# Reshaping an antibody Fv against the sulfur carrier protein ThiS

The surface this antibody covers on ThiS, a sulfur carrier protein from Bacteroidota, consists mainly of a short helix and the loop that follows it. It mixes charged, polar and hydrophobic side chains.

ThiS sequence: MKIILNNREEVFEQDKITVNQLLELKSFSFKMLVIKLNGQLIKKTDYDTTFVQDGDDLMVLHLISGG

Starting Fv: VH: EVQLVESGGGLVQPGGSLRLSCAASGFTLSSYEMSWVRQAPGKGLEWVANILALTGAKYYLDSLKGRFTISRDNAKNSLYLQMNSLRAEDTAVYYCARIDREMGNALDPWGQGTLVTVSS VL: DIQMTQSPSSLSASVGDRVTITCRASQGIYNNVAWYQQKPGKAPKLLLYATDDLQSGVPSRFSGSGSGTDFTLTISSLQPEDFATYYCQQTSDPRTTFGQGTKVEIK

Every structure here, and every gain, loss or tie, is a computational estimate rather than a measurement. Numbering is sequential along each chain. Antibody residues are marked VH or VL, and all others belong to ThiS. Each candidate is built on and compared with the template, the best design so far.

## Candidate 1: VH Thr55→Ile/Tyr59→Trp/Asn105→Val

The starting Fv cannot be placed reliably on ThiS, so the contacts of these three residues are unknown. Predicted binding shows a loss relative to the template. The more hydrophobic variant has no dependable pose either, leaving the cause open.

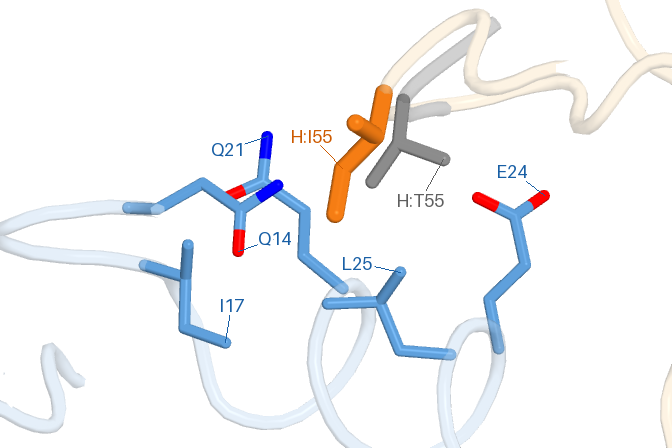
VH Thr55→Ile near ThiS Gln21, Glu24 and Leu25, with the old side chain gray, the new one orange and target residues blue. These views use one predicted model apiece and draw its polar contacts as dashes; some don't hold up in repeat predictions, and the text doesn't count them.

## Candidate 2: VH Glu33→Arg/Leu54→Arg/VL Ala50→Gln

Two arginines and a glutamine replace residues with no established partners. The modelled complex binds less tightly than the template. Its geometry is too uncertain to blame the added positive charge.

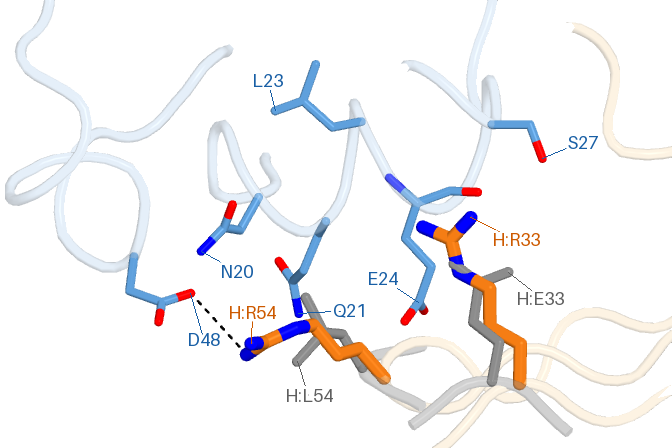
VH Glu33→Arg/Leu54→Arg with ThiS Asn20, Glu24, Ser27 and Asp48.

## Candidate 3: VH Arg101→Trp

An aromatic ring replaces a CDR-H3 arginine whose contacts are unresolved. In this model, the change appears to leave the Fv worse at binding ThiS. No trustworthy pose explains why.

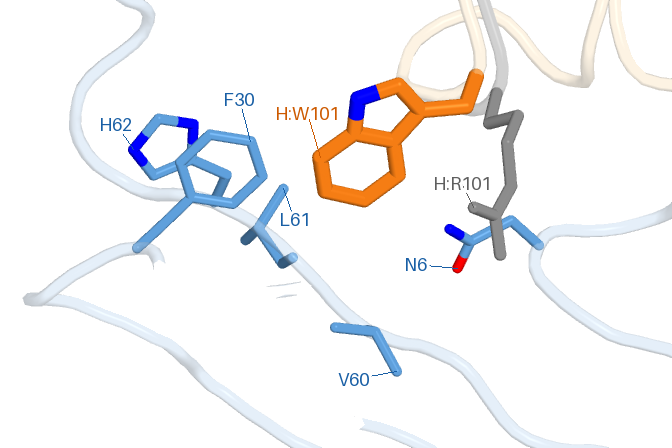
VH Arg101→Trp near ThiS Phe30, Leu61 and His62, with the old binder laid onto the new pose.

## Candidate 4: VH Thr55→Ile

This CDR-H2 threonine, still without known partners, now changes alone. The predicted outcome is essentially unchanged affinity. The pose remains uncertain, but the tie suggests that candidate 1's loss involves its other changes.

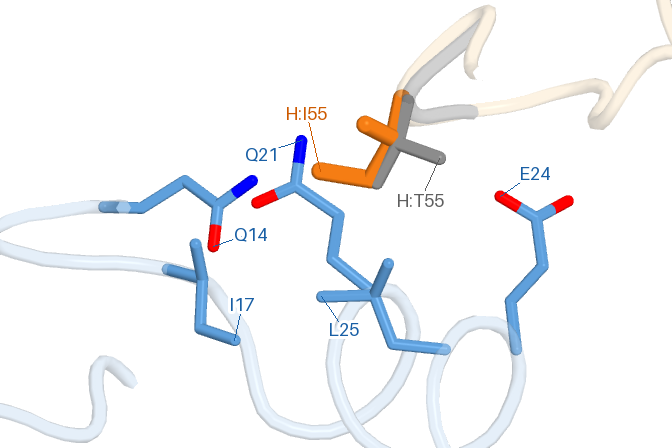
VH Thr55→Ile with ThiS Ile17, Gln21, Glu24 and Leu25.

## Candidate 5: VH Thr55→Arg/Gly104→Tyr/VL Asp93→His

Three residues with undetermined contacts all become larger. Computed binding falls below that of the template. Without a settled pose, no structural reason can be given.

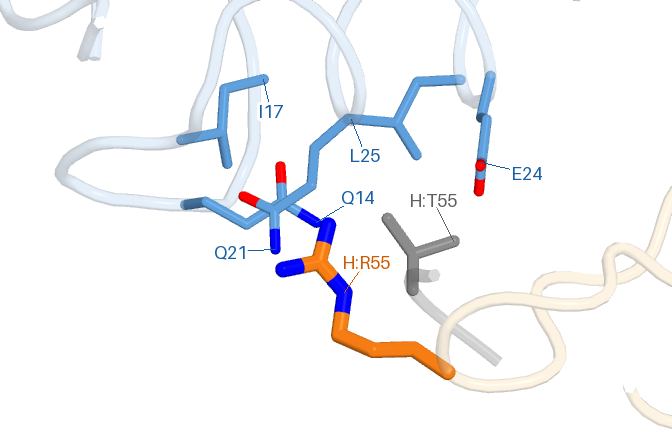
VH Thr55→Arg with ThiS Gln21, Glu24 and Leu25.

## Candidate 6: VL Pro94→Gly

A CDR-L3 proline with no assignable contacts becomes glycine. The complex is predicted to bind far more tightly, and this candidate becomes the template.

A defined pose now emerges, in which the backbone of VL Gly94 hydrogen-bonds to Ser27. Proline restricts the backbone and lacks an amide hydrogen, so glycine plausibly lets the loop settle against ThiS and form this bond.

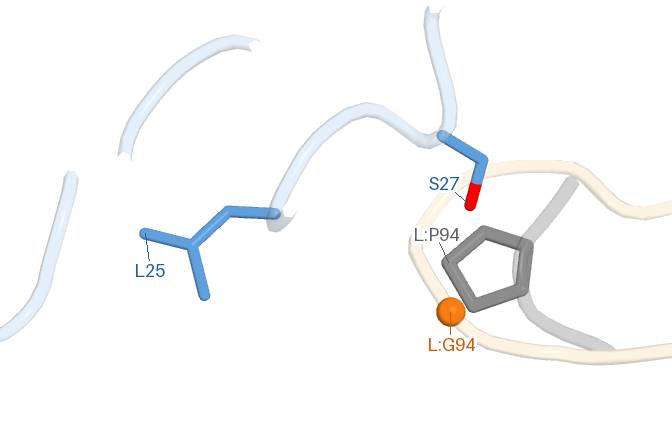
VL Pro94→Gly with ThiS Leu25 and Ser27.

## Candidate 7: VH Ala53→Ser/VL Ser92→Glu

VH Ala53 hydrogen-bonds to Glu24 through its backbone, while VL Ser92 grazes Lys26 and Ser27. In this model, the pair leaves binding no better or worse. The backbone bond survives and VL Glu92 only brushes Ser27, so neither side chain seems to contribute much.

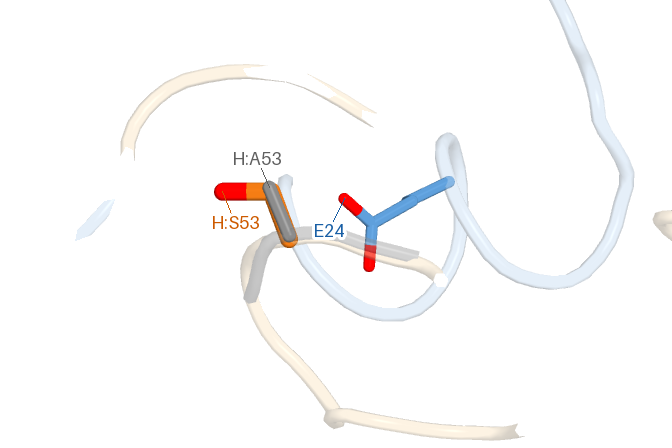
VH Ala53→Ser with ThiS Glu24.

## Candidate 8: VH Ala53→Arg/Thr55→Val/VL Asn32→Glu

Both VH residues offer Glu24 a backbone hydrogen bond. VH Thr55 adds another from its hydroxyl and rests against Gln21 and Leu25, while VL Asn32 skims Ser27 and Ser29. The predicted outcome is a loss of affinity.

The backbone bonds and packing persist, but VH Val55 has no hydroxyl for Glu24. VL Glu32 lightly touches Ser29, Lys31 and His62. The missing hydroxyl or the bulky arginine may outweigh new links from VH Arg101 to Phe28 and VH Glu102 to Lys44.

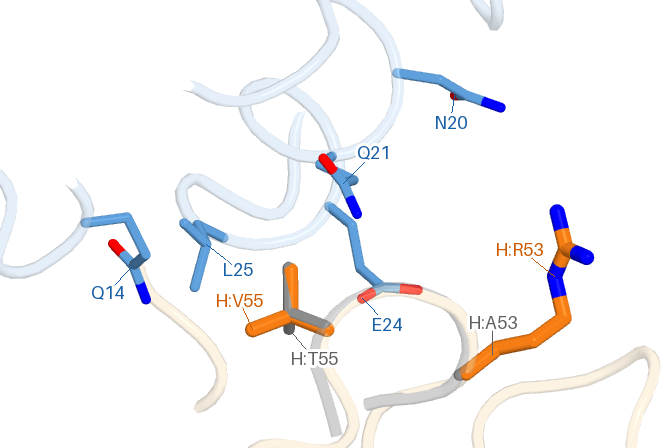
VH Ala53→Arg/Thr55→Val with ThiS Asn20, Gln21, Glu24 and Leu25.

## Candidate 9: VH Leu52→Phe/VL Asp93→Val

VH Leu52 lies against Glu24 and Leu25. VL Asp93, although near the like-charged Glu10, forms a salt bridge with Lys26 and backbone hydrogen bonds with Lys26 and Ser27. Predicted binding shows a large loss relative to the template.

The variant can no longer be placed reliably. Crowding by the ring, removal of the salt bridge, or both could be responsible.

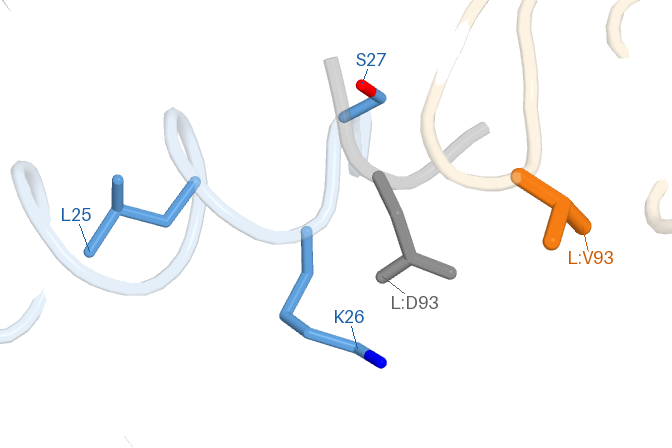
VL Asp93→Val laid onto the template's pose, with ThiS Leu25, Lys26 and Ser27.

## Candidate 10: VL Tyr30→Met/Asp53→Tyr/Asp93→Glu

VL Tyr30 leans on Phe28 and His62, VL Asp53 pairs with Lys31, and VL Asp93 holds Lys26. The modelled complex binds less tightly than the template.

Methionine keeps the packing. VL Tyr53 rests against Lys31 without a salt bridge, while VL Glu93 keeps its bridge to Lys26 but loses their backbone-to-backbone bond. A weaker hold on either lysine could explain the loss.

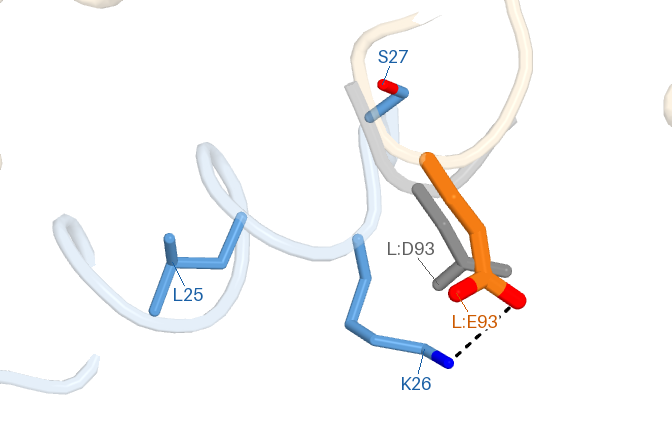
VL Asp93→Glu with ThiS Leu25, Lys26 and Ser27.

## Candidate 11: VH Glu33→Tyr/Thr55→Ser

VH Glu33 presses against the similarly charged Glu24, and VH Thr55 contacts Gln21, Glu24 and Leu25. In this model, the changes leave the Fv far worse at binding.

VH Tyr33 bonds to the Glu24 backbone and packs against Glu24 and Ser27. VH Ser55 retains both hydrogen bonds but loses the packing with Gln21 and Leu25. Threonine's methyl group may matter, or tyrosine may be too bulky despite its contacts.

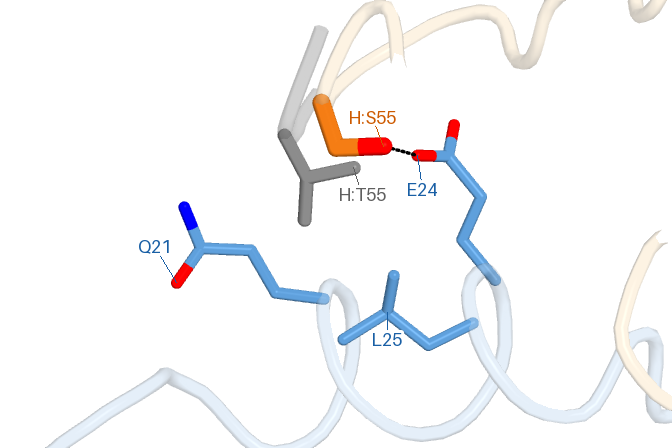
VH Thr55→Ser with ThiS Gln21, Glu24 and Leu25.

## Candidate 12: VL Asn31→Gly

This CDR-L1 asparagine makes no consistent contact with ThiS. The prediction is for about the same affinity. Glycine makes none either, which suggests that the side chain is dispensable here.

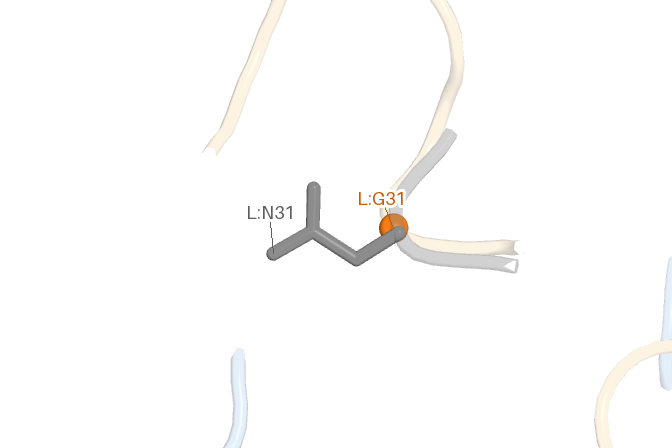
VL Asn31→Gly, with no ThiS residue close enough to draw.

## Candidate 13: VH Arg101→Thr/Glu102→Leu

VH Arg101 hydrogen-bonds to Asn20 and lies along Leu23, Glu24 and Phe30, while VH Glu102 just reaches Phe30. Computed binding drops far below the template's.

The pose becomes uncertain. Threonine probably cannot match arginine's reach and polar tip, although the leucine may share the blame.

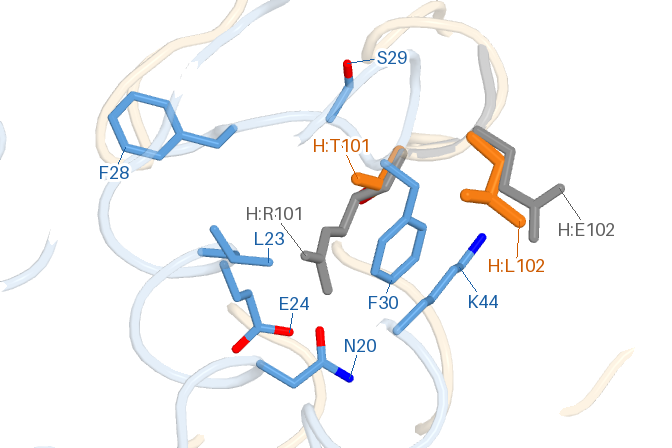
VH Arg101→Thr/Glu102→Leu laid onto the template's pose, with ThiS Asn20, Glu24, Phe30 and Lys44.

## Candidate 14: VH Ala53→Ser/VL Ala50→Ser

VH Ala53 meets Glu24 through its backbone, and VL Ala50 has no regular partner. The complex is expected to bind about as tightly as the template.

The backbone bond remains and VL Ser50 grazes Lys31. VH Thr55 loses its side-chain bond to Glu24, suggesting that this bond alone is not decisive.

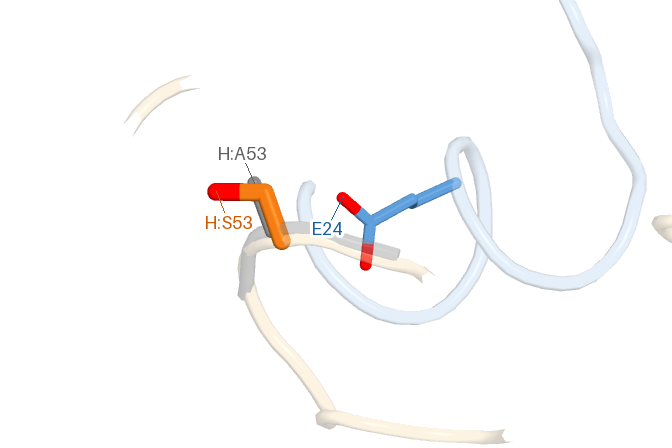
VH Ala53→Ser beside ThiS Glu24.

## Candidate 15: VH Tyr59→Arg

VH Tyr59 makes only glancing contact with Leu25. In this model, arginine appears to make the Fv a poorer binder.

It gains a hydrogen bond to the Leu25 backbone, and two like-charge encounters disappear, though VH Glu33 also stops packing against Glu24. These contacts do not readily explain the loss.

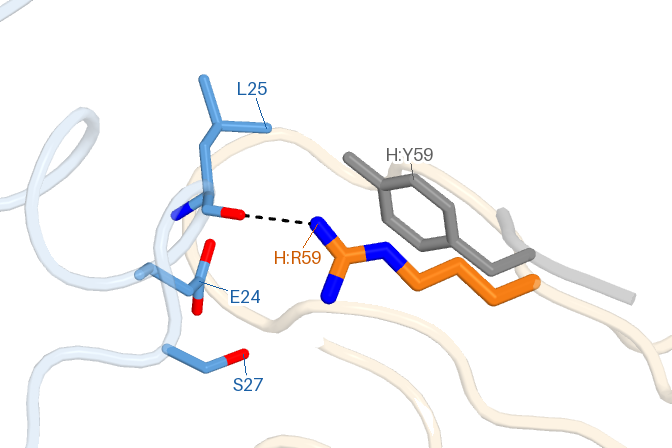
VH Tyr59→Arg with ThiS Glu24, Leu25 and Ser27.

## Candidate 16: VH Glu33→Ser/Lys58→Ile

VH Glu33 sits against Glu24, whereas VH Lys58 has no lasting contact. The predicted outcome is a gain of affinity, and both changes enter the template.

VH Ser33 scarcely touches Glu24, and VH Ile58 remains out of contact. Elsewhere, VH Arg101 bonds to the Asn20 backbone, and salt bridges join VH Glu102 to Lys44 and VL Asp52 to Lys31. Removing repulsion without adding bulk is a plausible reason, consistent with arginine and tyrosine at VH 33 appearing in losing candidates. Neither change is tested alone, however.

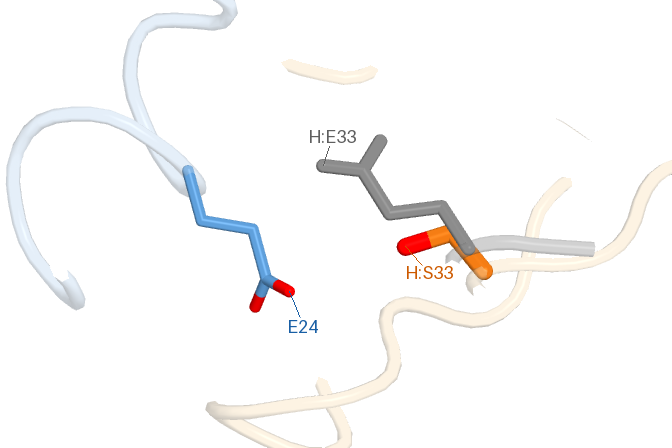
VH Glu33→Ser with ThiS Glu24.

## Candidate 17: VH Leu52→Ile

VH Leu52 nestles against Glu24 and Leu25. With its isomer in place, predicted binding shows a large loss relative to the template.

Isoleucine packs only against Glu24. VH Ser33 gains a hydrogen bond to Glu24, but VH Thr55 loses both of its own, and VH Arg101 loses its bond to the Asn20 backbone. Branching nearer the backbone probably disturbs the fit of CDR-H2 on the helix.

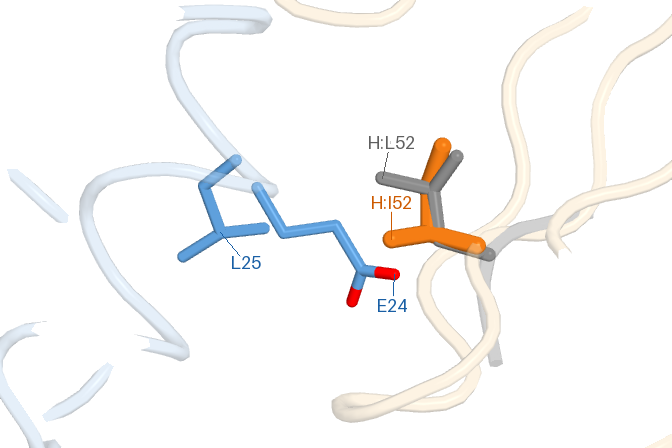
VH Leu52→Ile with ThiS Glu24 and Leu25.

## Candidate 18: VH Ser31→Asp/VL Asn31→Gly/Asn32→Glu

VH Ser31 has no stable contact, while VL Asn31 now brushes Ile64 and VL Asn32 skims Ser27. The modelled complex binds more tightly than the template and replaces it.

VL Glu32 packs against and hydrogen-bonds to Ser29, VL Gly31 grazes Ser27, and VH Asp31 finds no steady partner. The VL Ala50 backbone gains a bond to Lys31, although packing lapses between VH Leu54 and Glu24 and between VL Tyr30 and His62. The Ser29 contact may help, but it seems to depend on context, since the same glutamate forms no such bond in candidate 8.

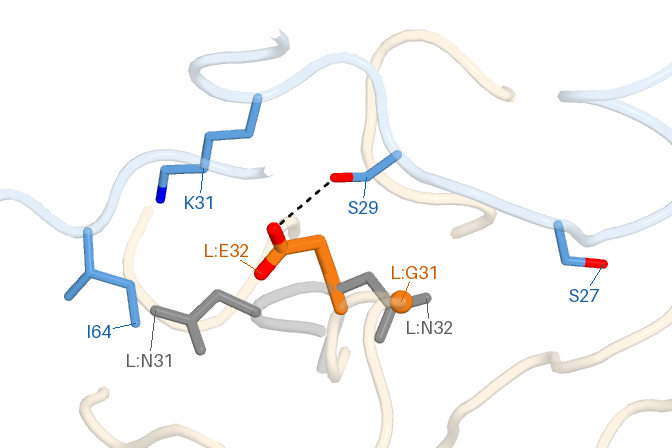
VL Asn31→Gly/Asn32→Glu with ThiS Ser27, Ser29, Lys31 and Ile64.

## The final design

Candidate 18 is the best overall and is predicted to bind far better than the start, with a confidently modelled interface. It carries VH Ser31→Asp/Glu33→Ser/Lys58→Ile and VL Asn31→Gly/Asn32→Glu/Pro94→Gly.

Final Fv: VH: EVQLVESGGGLVQPGGSLRLSCAASGFTLSDYSMSWVRQAPGKGLEWVANILALTGAIYYLDSLKGRFTISRDNAKNSLYLQMNSLRAEDTAVYYCARIDREMGNALDPWGQGTLVTVSS VL: DIQMTQSPSSLSASVGDRVTITCRASQGIYGEVAWYQQKPGKAPKLLLYATDDLQSGVPSRFSGSGSGTDFTLTISSLQPEDFATYYCQQTSDGRTTFGQGTKVEIK

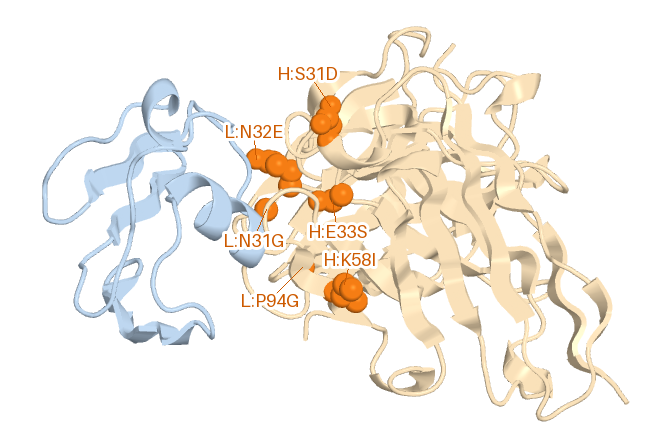
The final complex, with ThiS pale blue, the Fv pale orange and side chains that differ from the start as orange spheres.

## What ThiS wants from a binder

On the helix, the predictions favor a closely fitted CDR-H2: leucine at VH 52 against Glu24 and Leu25, backbone bonds from VH 53–55 to Glu24, and probably threonine at VH 55. A small, neutral residue seems to suit VH 33. The long VH Arg101 spans Asn20, Glu24 and Phe30, and VH Glu102 pairs with Lys44.

Along the helix end and loop, they most clearly favor glycine over proline at VL 94, facing Ser27. Acidic side chains supply the partners for Lys26 (VL Asp93), Lys31 (VL Asp52) and Ser29 (VL Glu32), while VL Tyr30 covers Phe28.

The predictions argue against reshaping VH Leu52, replacing VH Arg101 or putting arginine at VH 59. Less certainly, because the changes come in groups, they also disfavor bulk at VH 33 and substitutes for VL Asp93.